Student: The binder covers a patch of helix, loop and strand on the polymerase nucleotidyl transferase domain-containing protein from the Bacteroidota/Chlorobiota group.

The target sequence is: MKNTLGKIIDYAARIADPEEIILFGSMSTGKANLFSDVDLLIVSDNPAIKKDVAARIRSFSRELSLKSDVLIYSRLEIESETQKPNSFIVAIIKSGKIVYKGY

The starting design, a 94-residue minibinder, is: HLDLKEVREAFKKAFEEFKKTGNPVKIEKLVVNVGLALGSNEAFDELMELFFEFMKKVEENPNISEEELDKLFEEFLEKVMKVIKEEQERQANQ

This is the structural model for those sequences.
Amino acid sequence: MKNTLGKIIDYAARIADPEEIILFGSMSTGKANLFSDVDLLIVSDNPAIKKDVAARIRSFSRELSLKSDVLIYSRLEIESETQKPNSFIVAIIKSGKIVYKGY
Amino acid sequence: HLDLKEVREAFKKAFEEFKKTGNPVKIEKLVVNVGLALGSNEAFDELMELFFEFMKKVEENPNISEEELDKLFEEFLEKVMKVIKEEQERQANQ
């Protein structure tokens, strides 16, 4: 049986053609939680279809019984976040796990 | 620090769900969440490899008895617990 997370990552890579996909925990406080949702940060420079692509990935993950939220950021948006104090996106990049790299 | 007793209990519950449904997604979610909580790329990758090895053994033996399936899971779980214990000890000695 192929693992569920791998199916979701493969799907996201196909429809978003991203530079990276980063896993992170769905956390409101930053503490580790065994029961948190497992969410995706998709790094992509194609913002024109962000809302549609994210919704499609969320629907696919729900169908597979692994509910995930999806964030899509461009490199420029990430750079903008690095200039802010206490950016949630910067925290994801520092502590999350890269699970896909495009070329 | 992860509470080893809590982790073990969570994995056993997810395994019972896997036995009932045939879907290992709750075991997988725990592996991912443990790996993210440890904060080590090496530990995360090792935990995922353990999960893949467990699933491969189950998939290669579609007629596996429940007794042998339980045994495979306990072997997997002990390896997971070892990764957690060793990584938390390493971090405590930083």

How do they fit together?

Tutor: Every structure and outcome here is predicted, and none comes from a binding measurement. The binder's helix 2 supplies most of the interface, touching target N3 to L5, F24, L34 to V38, S65 and L66. Helix 1 lies against target L34 and F35, while helix 3 reaches target M1, N3, L23 and K97.

Student: What happens in the first trial, F15->Y/K26->I?

Tutor: Neither binder F15 in helix 1 nor K26 in helix 2 has a stable contact with the target. The variant is predicted to bind more tightly and becomes the current lead. I26 now rests against target F35, while Y15 makes no lasting contact and binder V7 loses its packing with target L34. A branched hydrocarbon beside an aromatic ring plausibly helps, though neither mutation is tested alone.

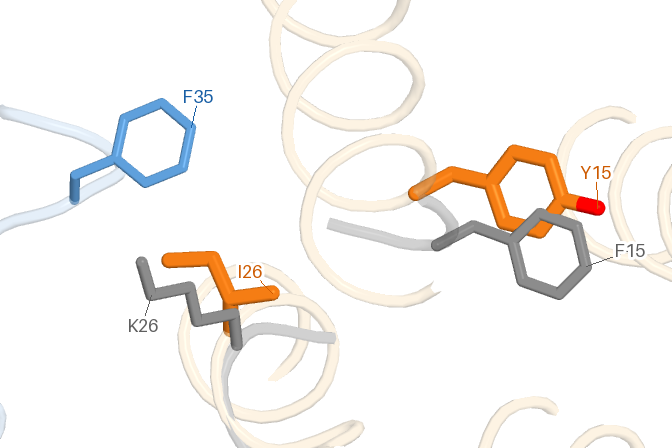
K26->I/F15->Y is shown near target F35, with old side chains gray, new ones orange and target residues blue. Only one of the repeated predictions is pictured each time, with dashes for its possible hydrogen bonds; the text goes by what most predictions agree on, which may be fewer bonds.

Student: What about E28->T/K29->I?

Tutor: Both sit in helix 2. Binder E28 hydrogen-bonds to target N3 and the backbone of T4 and L5. Binder K29 bonds to the backbone of target F35 and lies against F35 and L66. This pair comes out far behind in the prediction, with no reliable bound arrangement. Threonine is probably too short to replace glutamate, and isoleucine's side chain cannot hydrogen-bond.

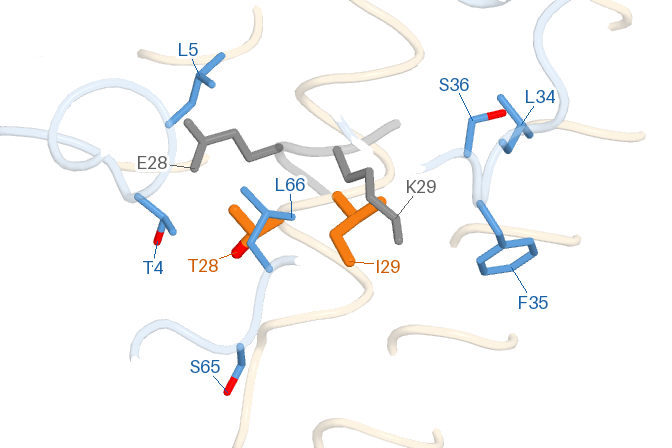
K29->I/E28->T is shown with target residues including T4, L5, F35 and L66.

Student: And V25->I/V32->Y?

Tutor: In helix 2, V25 touches target T4, S65 and L66, and V32 touches target L23 and V38. The mutations are expected to reduce affinity, so they are dropped. I25 keeps the same partners. Y32 trades target L23 for L5, even bonding to its backbone. The ring may be too bulky for this hydrophobic spot, although I25 could share the blame.

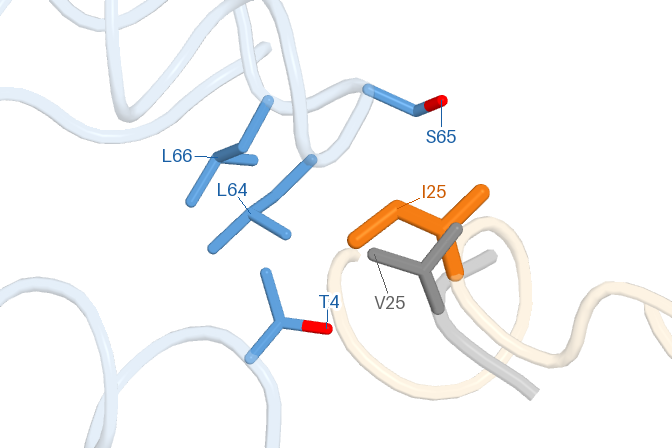
V25->I is shown beside target T4, L64, S65 and L66.

Student: How does L36->M/F52->V fare?

Tutor: L36 in helix 2 sits against target L23 and F24, and F52 in helix 3 against target N3. Predicted affinity is about the same, and the current lead stays. M36 keeps its partners and adds target K97, while V52 still reaches N3. Another flexible hydrophobic residue seems acceptable at 36, and the ring at 52 looks dispensable.

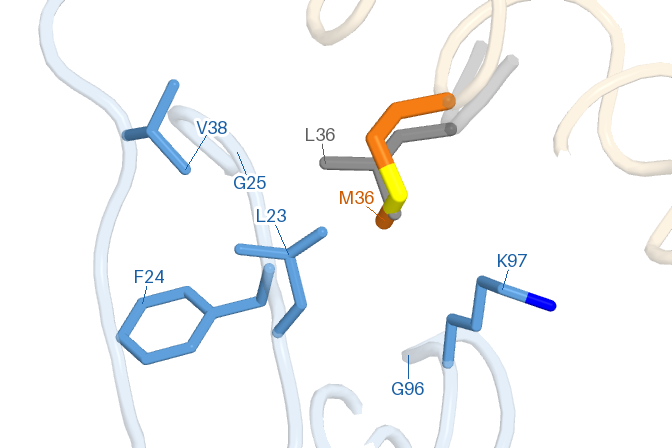
L36->M is shown among target residues including L23, F24, V38 and K97.

Student: What does I26->E/N33->Q do?

Tutor: Binder I26 contacts target F35. Binder N33, also in helix 2, touches target L34 and hydrogen-bonds to the backbone of L34 and S36. The variant is predicted to bind far more weakly and is set aside. E26 has no stable partner, Q33 shifts its backbone bonds to target S36 and D37, and binder K29 loses its hold on F35. A charge probably suits that ring poorly, and the longer amide may disturb the fit along the loop.

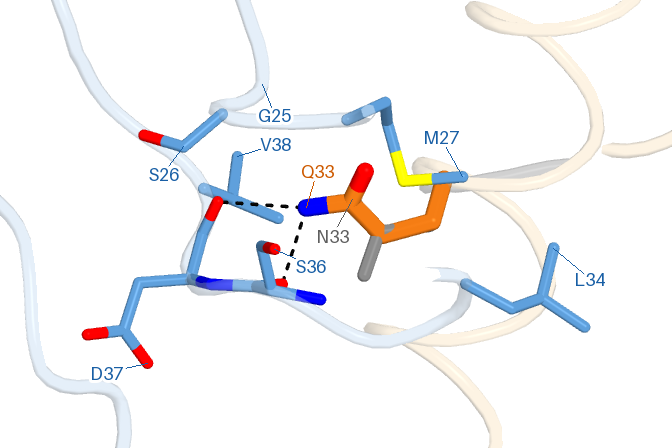
N33->Q is shown with target residues including L34, S36 and D37.

Student: Suppose the mutations are K29->R/L30->Q?

Tutor: Binder K29 holds the backbone of target F35 and touches F35 and L66, while its neighbor L30 covers target L34 and F35. A large loss of affinity is expected, and the binder cannot be placed with confidence. Arginine keeps the charge but may fit poorly with its broader tip, and glutamine puts a polar group on a greasy surface. Either could be responsible.

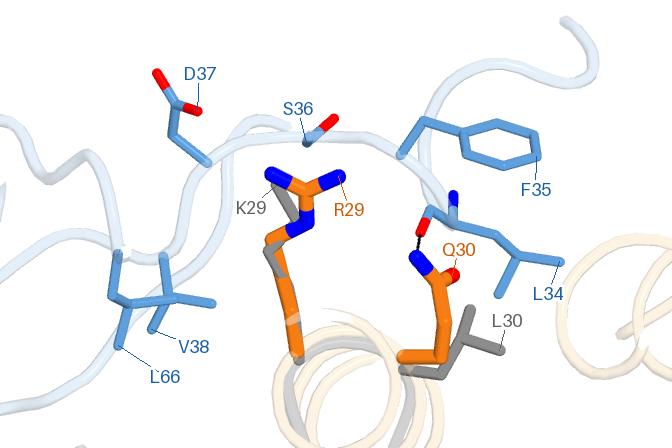
K29->R/L30->Q is shown against target L34 through V38 and L66.

Student: What follows from V32->E/D45->E?

Tutor: Binder V32 contacts target L23 and V38, and D45 in helix 3 forms a salt bridge with target K97. In the prediction this trial falls far behind the current lead, without a trustworthy pose. Burying a carboxylate among hydrophobic residues at 32 seems the likelier cost, but the longer acid at 45 is not tested separately.

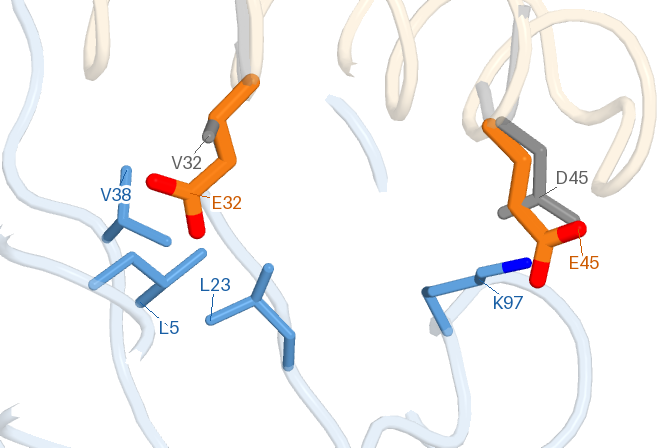
V32->E/D45->E is laid onto the earlier design's pose, beside target L5, L23, V38 and K97.

Student: And E6->M/E59->H?

Tutor: E6 in helix 1 only grazes target L34, as E59 in helix 3 does target M1. Computed binding hardly changes, and neither mutation is kept. The new side chains find no steady partner, though binder V34 now meets target L34. These rim positions appear to contribute little.

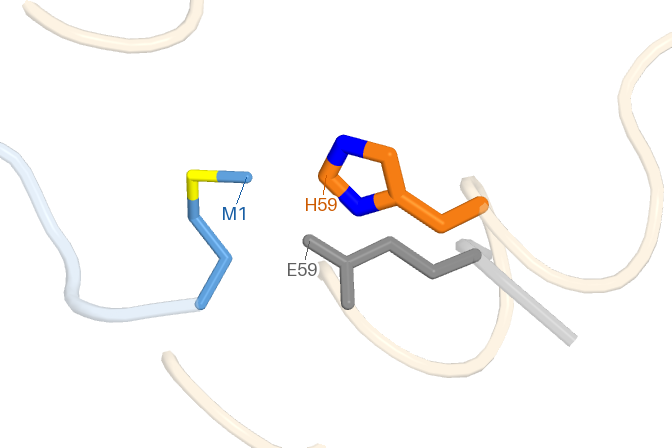
E59->H is shown near target M1.

Student: How about N33->T/L36->Y?

Tutor: Binder N33 bonds to the backbone of target L34 and S36, and binder L36 covers target L23 and F24. Much weaker binding is predicted, and no dependable complex emerges. Threonine may fail to reach the backbone that asparagine holds, while tyrosine may crowd the target's strand.

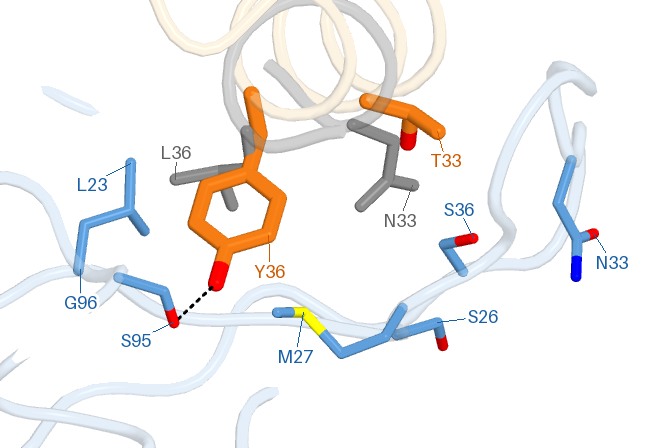
L36->Y/N33->T is shown with target residues including L23, M27, S36 and G96.

Student: What comes of E46->K/E67->K?

Tutor: E46 in helix 3 and E67 in helix 4 have no persistent target contacts. The variant comes out level in the prediction, so the current lead stands. Neither lysine engages the target either, which probably explains why reversing these charges matters so little.

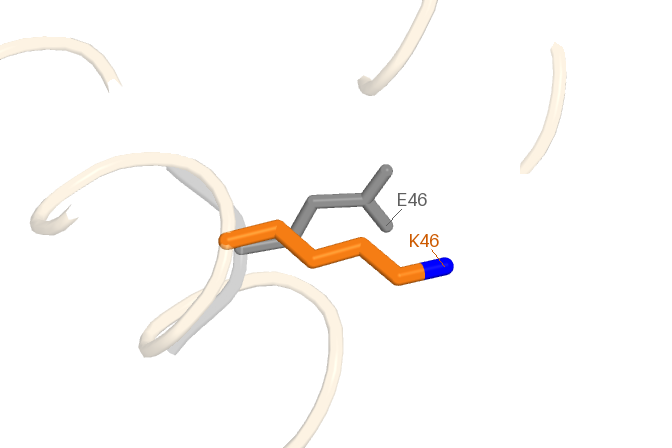
E46->K is shown with no target residue close enough to draw.

Student: What about V32->I/V80->S?

Tutor: Binder V32 lies against target L23 and V38, while V80 in helix 4 has no regular target partner. The pair is expected to enhance affinity, and both mutations join the current lead. I32 touches target L5 and V38, and S80 stays out of contact. Binder A14 gains target F35, binder E28 moves a hydrogen bond from target N3 to T4, and binder F52 shifts from target N3 to M1. A slightly larger aliphatic residue may fill the space at 32 without tyrosine's bulk or glutamate's charge, though S80 could also contribute.

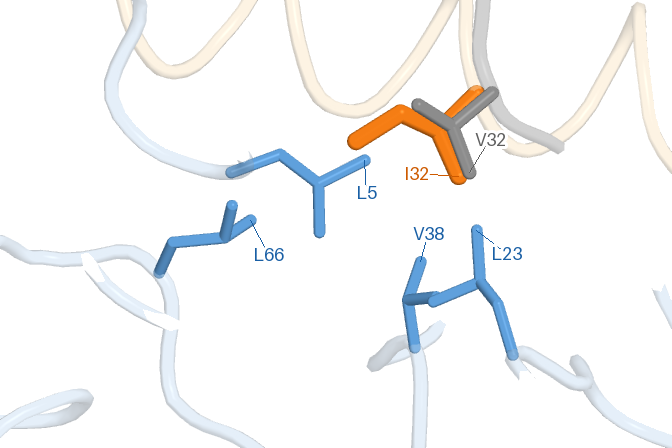
V32->I is shown among target L5, L23, V38 and L66.

Student: And F51->Y/F52->D?

Tutor: In helix 3, F51 has no stable target contact and F52 now leans on target M1. This variant comes out ahead in the prediction and becomes the current lead. D52 hydrogen-bonds to target N3, which Y51 just brushes. Binder N23 gains a hydrogen bond to target S65, and binder E59 leaves target M1. A polar partner probably suits N3 better than phenylalanine or valine does, but the effects of the two mutations cannot be separated.

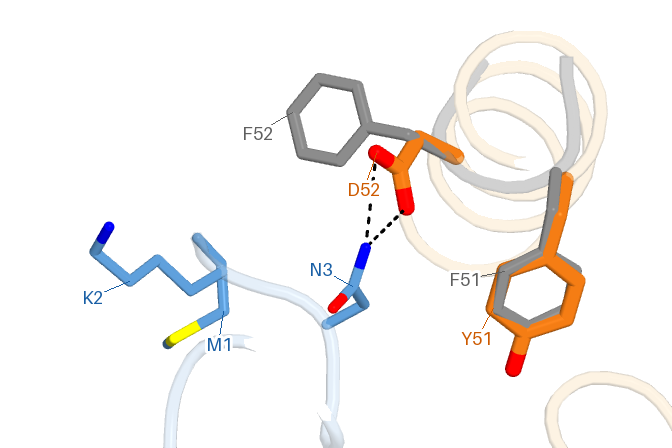
F52->D/F51->Y is shown beside target M1, K2 and N3.

Student: Where does E28->G/K29->Y land?

Tutor: Binder E28 bonds to target T4 and the backbone of T4 and L5. Binder K29 bonds to the backbone of target F35, touches F35, S36 and L66, and forms a salt bridge with D37. The mutations are expected to reduce affinity sharply, leaving the binder's placement uncertain. Glycine removes the carboxylate and can destabilize a helix, while tyrosine replaces a flexible cation with a bulky ring. Both could hurt.

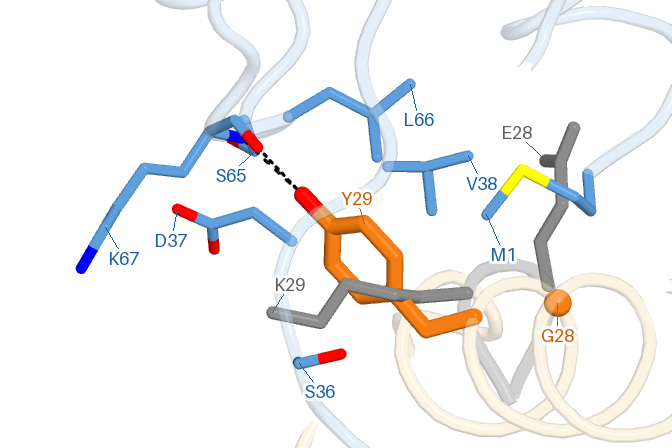
K29->Y/E28->G is shown with target residues including S36, D37, V38 and L66.

Student: What is the result of E6->D/D45->I?

Tutor: Binder E6 has no steady partner at this point, and D45 pairs with target K97. Predicted binding is essentially unchanged, so neither mutation carries forward. D6 touches target K31. I45 gives up the salt bridge, but binder N41 gains a hydrogen bond to K97. The bridge therefore seems dispensable, perhaps because N41 compensates.

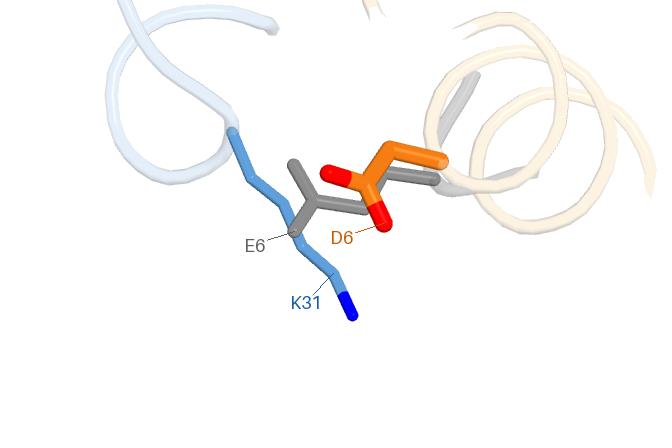
E6->D is shown next to target K31.

Student: How does A10->D/L36->E compare?

Tutor: A10 in helix 1 sits against target F35, and binder L36 against target L23 and F24. The variant is predicted to bind more weakly than the current lead. D10 still touches F35, while E36 keeps L23 but loses F24. Binder V34 and E59 pick up target L34 and M1, respectively. Both acids face hydrophobic surfaces, where shedding water probably costs more than the contacts return.

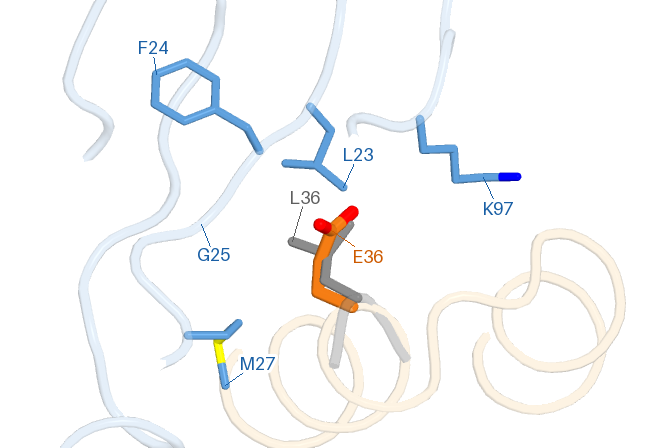
L36->E is shown with target L23, F24, G25, M27 and K97.

Student: And E6->S/V7->T?

Tutor: In helix 1, E6 lacks a lasting contact and V7 only skims target L34. The prediction is about even, and the current lead remains. S6 has no stable partner and T7 still skims L34, suggesting that this edge tolerates small polar residues.

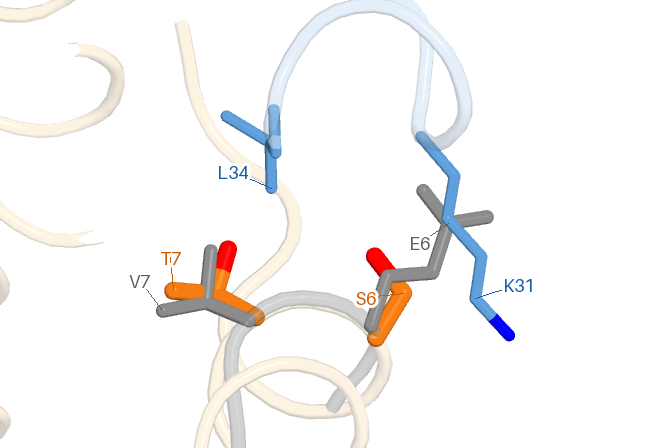
V7->T/E6->S is shown near target K31 and L34.

Student: Which design is best overall?

Tutor: It carries F15->Y/K26->I/V32->I/F51->Y/F52->D/V80->S. It is predicted to bind far more tightly than the start, with a confidently modelled interface.

Its sequence is: HLDLKEVREAFKKAYEEFKKTGNPVIIEKLVINVGLALGSNEAFDELMELYDEFMKKVEENPNISEEELDKLFEEFLEKSMKVIKEEQERQANQ

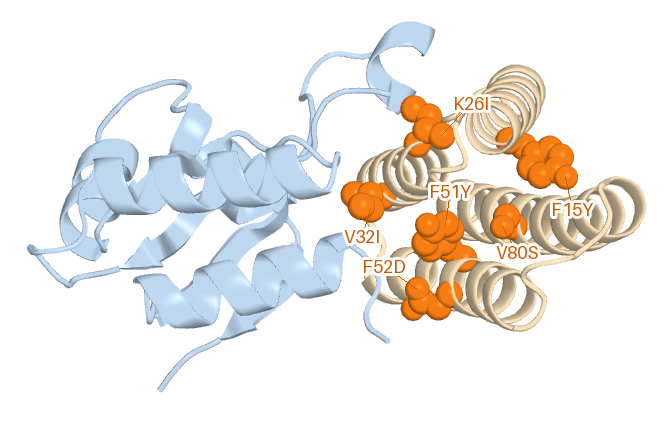
The whole final complex is shown with the target pale blue, the binder pale orange and side chains that differ from the start as orange spheres.

Student: So what does this target want from a binder?

Tutor: The predictions favor a helix 2 that offers well-placed polar groups to the target's backbone. Binder E28 holds target T4 and L5, K29 holds F35 and pairs with D37's side chain, and N33 holds L34 and S36. Every trial that alters one of them falls far behind, even with similar chemistry, although each involves a second mutation.

Around them, the predictions favor aliphatic side chains: binder V25 against target T4, S65 and L66, I26 and L30 on the L34 and F35 patch, I32 against L5 and V38, and leucine or perhaps methionine at 36 on L23 and F24. Binder A10 and A14 help cover target F35, and F44 rests on target L23 and K97. At the edge, polar binder D52 and N23 meet target N3 and S65.

Binder positions 6, 7, 46, 59 and 67 look tolerant, and the D45 salt bridge appears replaceable. The predictions argue against reshaping the backbone-binding residues, putting acids or other polar groups on the hydrophobic patches, and placing tyrosine's bulk at 32 or 36.